User: The target is a YcfA family protein from the Terrabacteria group, possibly just one domain of it: MSKREKLIKKMRENPKGIRFEEVDNLLVGIGFHRRQPRKGSSHYIYRMGPHKLVIKRENPVKPVYIKEAIEIIDLIEKGENLNE

The starting nanobody, numbered sequentially along its chain, is: DVQLVESGGGLVQAGGSLRVSCAASGRTDSVFTYGWFRQAPGKEREFVAAIAVLTDSTYYADSVKGRFTISRDSAKNTVYLQMNSLKPEDTAVYYCAALVNLYVKNRASPRSYNYWGQGTQVTVSS

Predicted complex (target, then binder):
Amino acid sequence: MSKREKLIKKMRENPKGIRFEEVDNLLVGIGFHRRQPRKGSSHYIYRMGPHKLVIKRENPVKPVYIKEAIEIIDLIEKGENLNE
Amino acid sequence: DVQLVESGGGLVQAGGSLRVSCAASGRTDSVFTYGWFRQAPGKEREFVAAIAVLTDSTYYADSVKGRFTISRDSAKNTVYLQMNSLKPEDTAVYYCAALVNLYVKNRASPRSYNYWGQGTQVTVSS
């Protein structure tokens, strides 16, 4: 199991204790486009196709953001085979 | 770069079963979807099945649903296609393919895939 797959498994099973750099590196590494926060904001925006995810930078990242990241990854991989 | 090598093709009677394998090597950590495609003589390459790496979500062409099963063994970097209830129309060269983008519009399109194996021949006799 790759380091990426291990982290996703950890995030899915126990979203507590995930560091921002871990989830940031994961999301960028799997192809999300990250926007820098606006002046005075700690919220990072990640986009992939029509999908958007917002994560507040802090350590550890609050579990709600980790759960949302996993939900979006699952949604992208459950994306339809359109048979075009 | 990713290298893909198919194996396990052969001759089988209609109604029979066969499992083909795809061994992946190189930068396999960059792959988000493995696909099986097939091409019969004089026809275009067509989608058979795909498996998404992060969730093991699977996709099948309607013509093979219920008969074929795609799976993978991440420890071996190997993708399998179990083909049951084979028909003469399943006769084709079967190709393994790897897709390095997580988000894609169509996992069934050969144009979405970045790396391809050389193929393995499957022949189903009546």

Reply: All structures and binding effects here are a model's predictions, presumably reasonable guesses but not measurements.

User: The first round is L54→E in the binder's CDR2. L54 rests against target I8, I30, I73 and E77, and its backbone hydrogen-bonds to E77. Is predicted binding tighter or looser?

Reply: Much looser, and the model finds no convincing way to dock the variant. Glutamate probably fares badly because it puts a charge among isoleucines, next to the acidic E77.

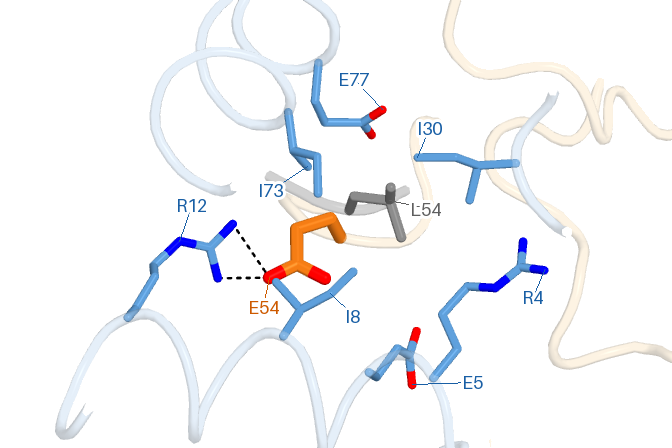
Binder L54→E near target I8, I30, I73 and E77, with the old side chain gray, the new one orange and target residues blue. Each close-up shows one of several predicted models, with close polar atoms joined by dashes; a bond that most other predictions lack is treated as absent in the text.

User: Binder T55, also in CDR2, touches target D74 and E77 and hydrogen-bonds to E77 through backbone and side chain. Would T55→H hurt the grip?

Reply: Yes, it is predicted to weaken binding. The bound arrangement is too uncertain to read contacts from, but the ring may be too bulky to replace the hydroxyl beside E77.

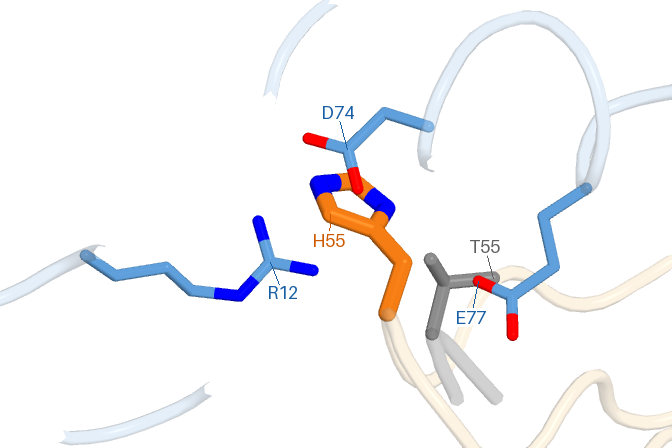
Binder T55→H near target R12, D74 and E77.

User: If we make T55→S at that same spot by target D74 and E77, do we lose affinity?

Reply: No, the model says we gain it, and T55→S joins the baseline. Serine gives up the D74 contact but keeps the bonds to E77. New hydrogen bonds link the binder's L54 backbone to target R12, and binder R107 to the target's E77 backbone. Dropping the methyl while keeping the hydroxyl may let the loop settle better.

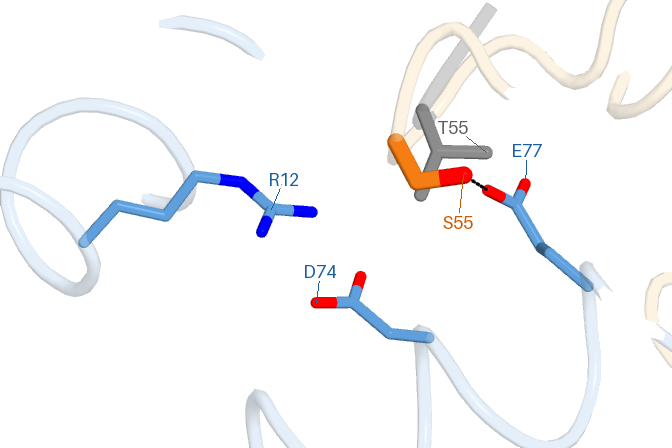
Binder T55→S near target R12, D74 and E77.

User: In CDR3, binder Y103 lies across target M48, G49, P50, H51 and I76. Does Y103→L bind more tightly or more loosely than the baseline?

Reply: Neither; it is predicted to bind about as well, and tyrosine stays. Leucine touches only target M48 and L82, while binder L54 picks up target R4. A smaller hydrophobic contact seems to suffice here.

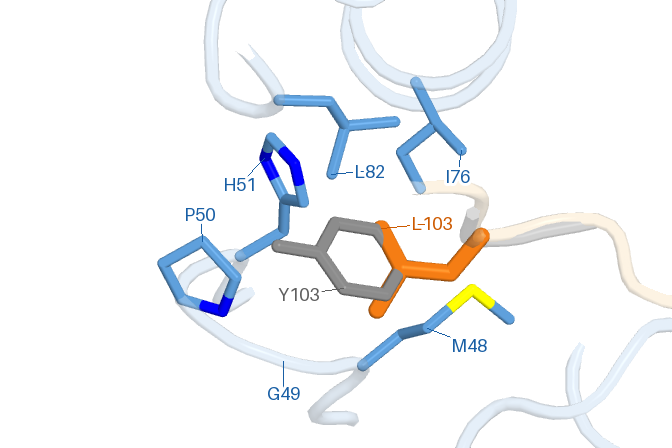
Binder Y103→L near target M48, P50, H51, I76 and L82.

User: Binder F32 in CDR1 leans on target R4 and I30. Would F32→P hurt the grip?

Reply: Yes, the prediction is far weaker binding. Proline only grazes target E77, although binder V53 now meets target E5. The likely cost is losing the ring that covers I30, and proline may also distort the loop.

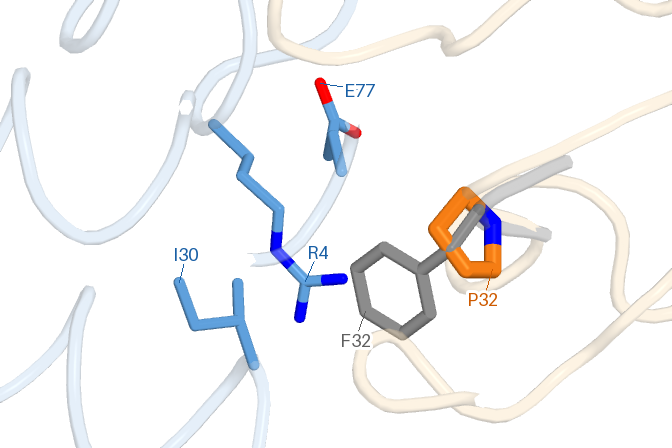
Binder F32→P near target R4, I30 and E77.

User: The backbone of binder D29, also in CDR1, hydrogen-bonds to target R4. With D29→N, do we lose affinity?

Reply: No, predicted affinity is kept, and the baseline is unchanged. Asparagine makes only glancing contact with R4, so neither that bond nor the negative charge appears essential.

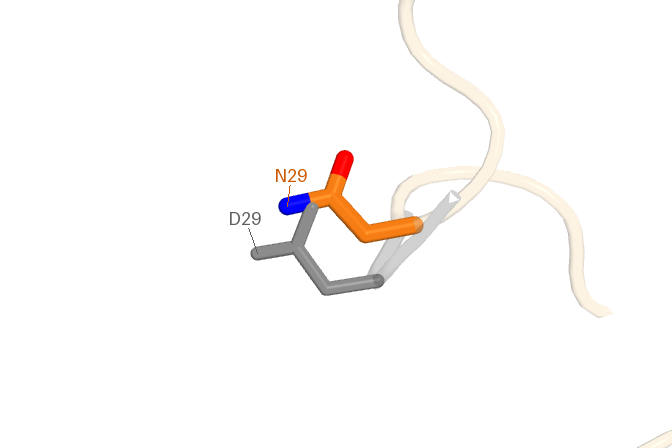
Binder D29→N, with no target residue near enough to be drawn.

User: Binder S55 hydrogen-bonds to target E77 through backbone and hydroxyl. Does S55→K tighten or loosen binding?

Reply: It loosens it, in the prediction. Lysine keeps the backbone bond but loses the side-chain one, and lies against target R12, another positive residue. Binder L54 also loses its contacts with target I30 and I73 and its bond to R12, suggesting that a long side chain displaces its neighbour.

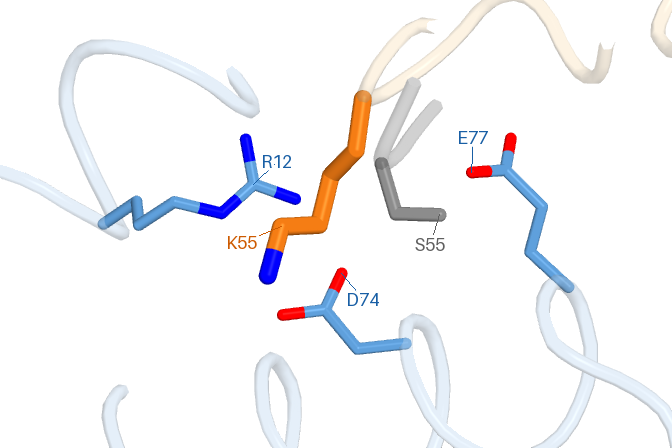
Binder S55→K near target R12, D74 and E77.

User: Would F32→Y hurt the grip, given that the binder's phenylalanine sits on target R4 and I30?

Reply: Yes, modelled binding weakens. Tyrosine keeps those contacts and adds hydrogen bonds to target R4 and the G29 backbone, and the binder's V31 backbone also bonds to R4. However, binder L54 comes off target I30. The new polar bonds may not repay that lost packing and the cost of taking a hydroxyl out of water.

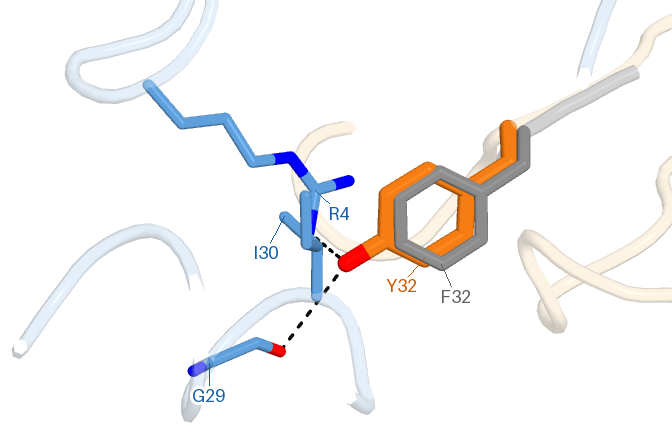
Binder F32→Y near target R4, G29 and I30.

User: Binder R107 in CDR3 lies against target E77 and hydrogen-bonds to the backbone of I76 and E77. If we make R107→V, do we lose affinity?

Reply: Yes, predicted affinity falls. Valine touches target E80 instead, and binder V53 and L54 gain contacts with target E5 and R4. Arginine probably suits the exposed carbonyls at the end of this target helix, and valine's side chain cannot bond to them.

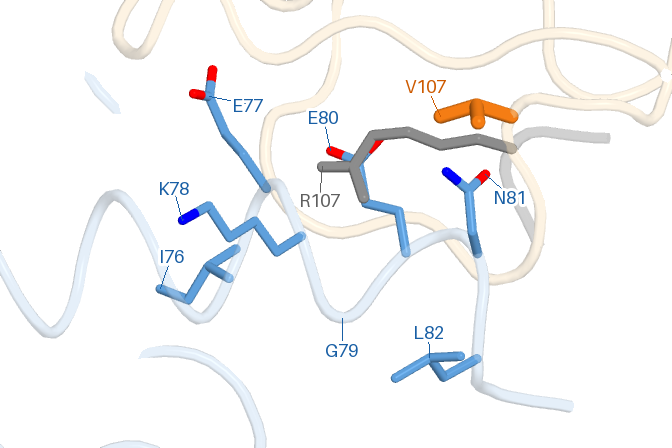
Binder R107→V near target I76, E77 and E80.

User: Binder S57 in CDR2 only brushes target K78. Does S57→W bind more tightly or more loosely?

Reply: More tightly, the model predicts, so S57→W joins T55→S in the baseline. Tryptophan rests against K78. Its broad ring probably covers the hydrocarbon stretch of the lysine, which serine is too short to do.

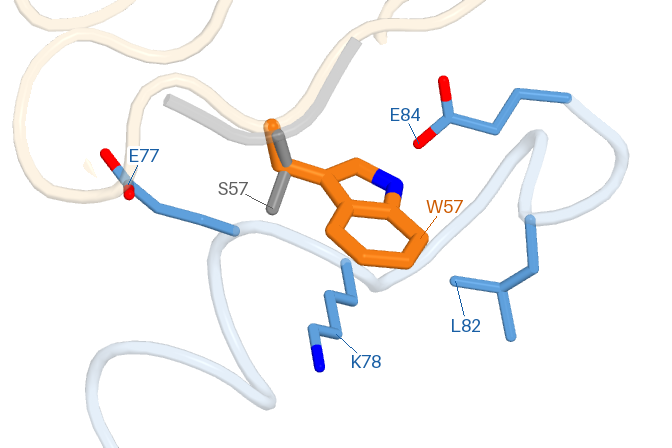
Binder S57→W near target E77, K78, L82 and E84.

User: Binder T58 in CDR2 has no lasting contact with the target. Would T58→V hurt the grip?

Reply: No, binding is expected to hold steady, and threonine stays. Valine makes no consistent contact either, which probably explains the indifference.

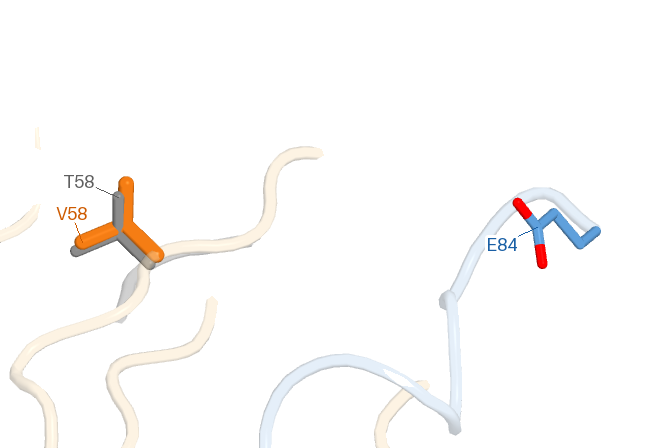
Binder T58→V near target E84.

User: With W57 in place, binder Y103 still covers target M48 through H51, and I76. Does Y103→L lose affinity now?

Reply: No, predicted affinity is again kept, and the baseline retains tyrosine. Leucine touches only M48 this time, suggesting that the ring's wider footprint adds little.

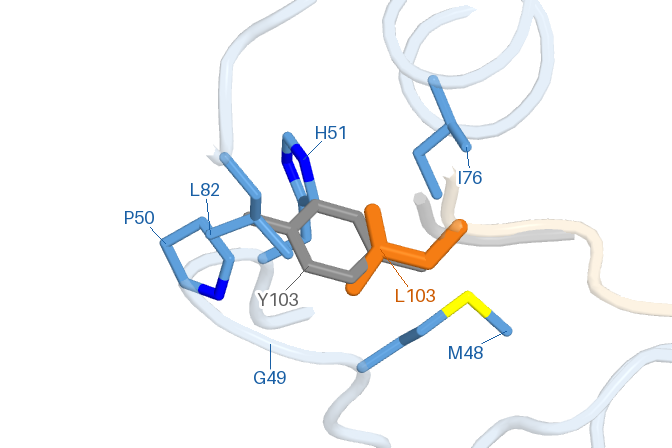
Binder Y103→L in the W57 design, near target M48, P50, H51 and I76.

User: What about S55→R, replacing the binder serine that hydrogen-bonds to target E77: tighter or looser?

Reply: Far looser, according to the model. Arginine keeps the backbone bond to E77 and forms a salt bridge with target D74, but crowds the like-charged R12 and loses the side-chain bond to E77. Binder W57 gains contact with target E77, and binder Y59 bonds to the K78 backbone. Yet binder L54 leaves target I30 and I73, and binder Y103 leaves H51. As with lysine, length and charge appear to disrupt more than they add.

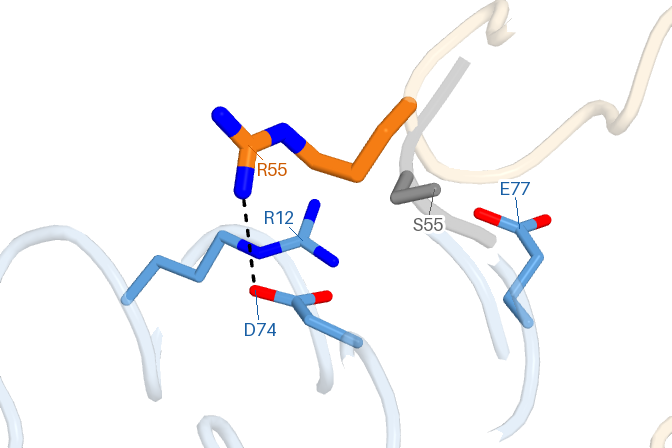
Binder S55→R near target R12, D74 and E77.

User: Binder A52 in CDR2 sits against target E77. Would A52→N hurt the grip?

Reply: Yes, predicted binding weakens. Asparagine still touches E77 without hydrogen-bonding to it, and binder V53 gains contact with target E5. The contacts explain little, though space may be tight here.

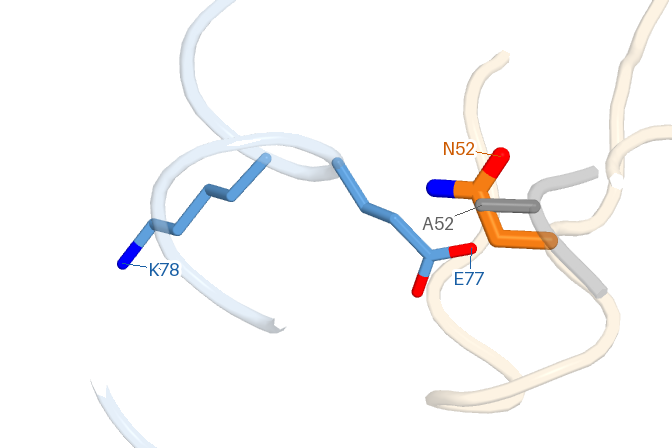
Binder A52→N near target E77 and K78.

User: If that same alanine against target E77 takes the substitution A52→K, do we lose affinity?

Reply: Yes, computed affinity falls sharply. Lysine touches E77 but forms no salt bridge. Binder Y59 gains a bond to the target's K78 backbone, while binder Y103 loses target H51 and binder R107 loses its bond to I76. Together with asparagine, this suggests there is room only for a small residue.

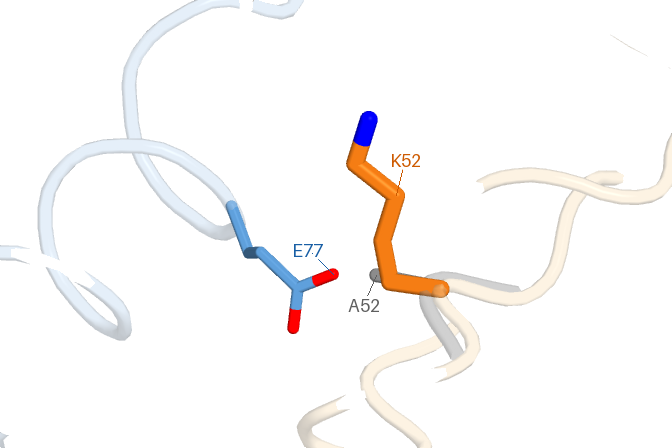
Binder A52→K near target E77.

User: Binder Y59 in CDR2 hydrogen-bonds to the target's E77 backbone and touches K78. Does Y59→T bind more tightly or more loosely?

Reply: Neither; the prediction is about level, and tyrosine stays. Threonine has no sustained target contact, so the tyrosine's interactions seem dispensable, perhaps because binder W57 also covers K78.

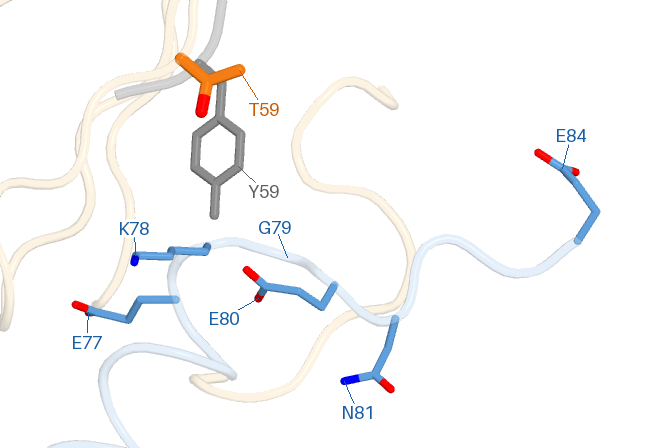
Binder Y59→T near target E77, K78 and N81.

User: Would T58→R hurt the grip, at the binder position that stays clear of the target?

Reply: No, modelled binding holds steady, and the baseline stands. Binder V53 picks up target E5, but arginine itself finds no stable partner and probably stays in solvent.

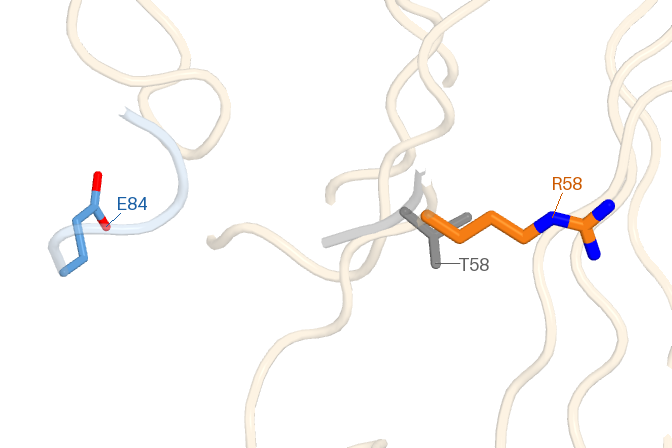
Binder T58→R near target E84.

User: Binder L54 now touches target R4, I30, I73 and E77, with backbone hydrogen bonds to R12 and E77. If we make L54→N, do we lose affinity?

Reply: Yes, predicted affinity falls steeply. Asparagine keeps the backbone bonds, touches target I8 and E77 and adds a side-chain bond to E77. Binder V31 and V53 also gain contacts with target R4 and E5. But position 54 no longer reaches R4, I30 or I73. Since neutral asparagine fares badly as well as glutamate, this site appears to need a hydrophobic side chain.

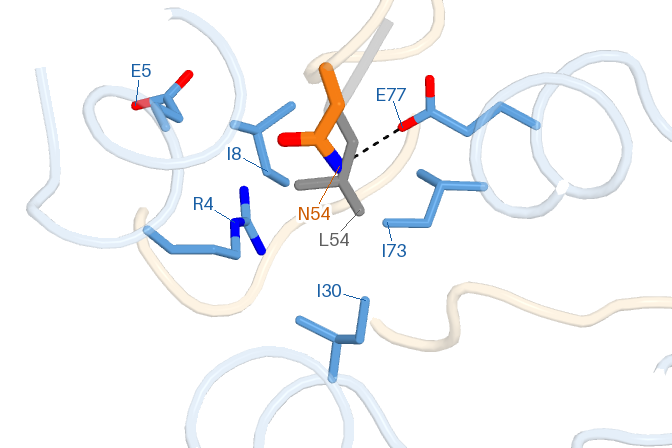
Binder L54→N near target I8, I30, I73 and E77.

User: Which design comes out best, and what does this target want?

Reply: The best carries T55→S and S57→W: DVQLVESGGGLVQAGGSLRVSCAASGRTDSVFTYGWFRQAPGKEREFVAAIAVLSDWTYYADSVKGRFTISRDSAKNTVYLQMNSLKPEDTAVYYCAALVNLYVKNRASPRSYNYWGQGTQVTVSS

It is predicted to bind far better than the starting nanobody, with moderate confidence in the modelled interface.

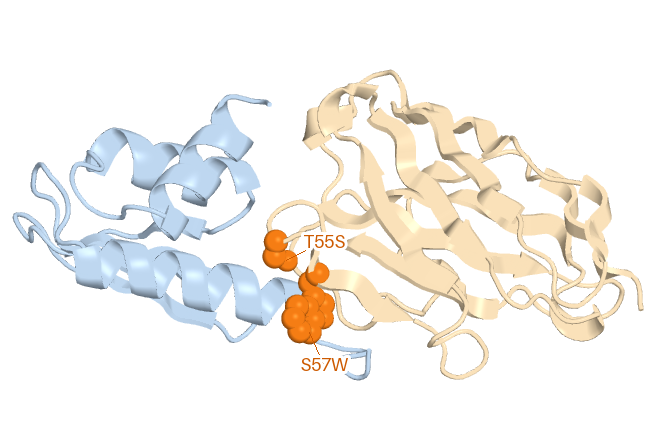
The final complex, with the target pale blue, the binder pale orange and the side chains at T55→S and S57→W as orange spheres.

The predictions favor hydrophobic cover for target I30 and I73, supplied by binder L54 and, at I30, F32. Around target E77 they favor small residues, alanine at binder position 52 and serine at 55, with R107 bonding to the backbone at the helix end. Target K78 suits a broad aromatic ring at binder position 57. Binder L102 lies on target I30, M48, I76 and E77, and framework R72 forms a salt bridge with target E5, but neither is tested. Binder positions 29, 58, 59 and 103 tolerate the substitutions tried.

The predictions argue against polar residues at 54, proline or tyrosine at 32, bulk at 52 or 55, and valine at 107. Above all, they disfavor adding a hydrogen bond or salt bridge at the expense of L54's hydrophobic packing.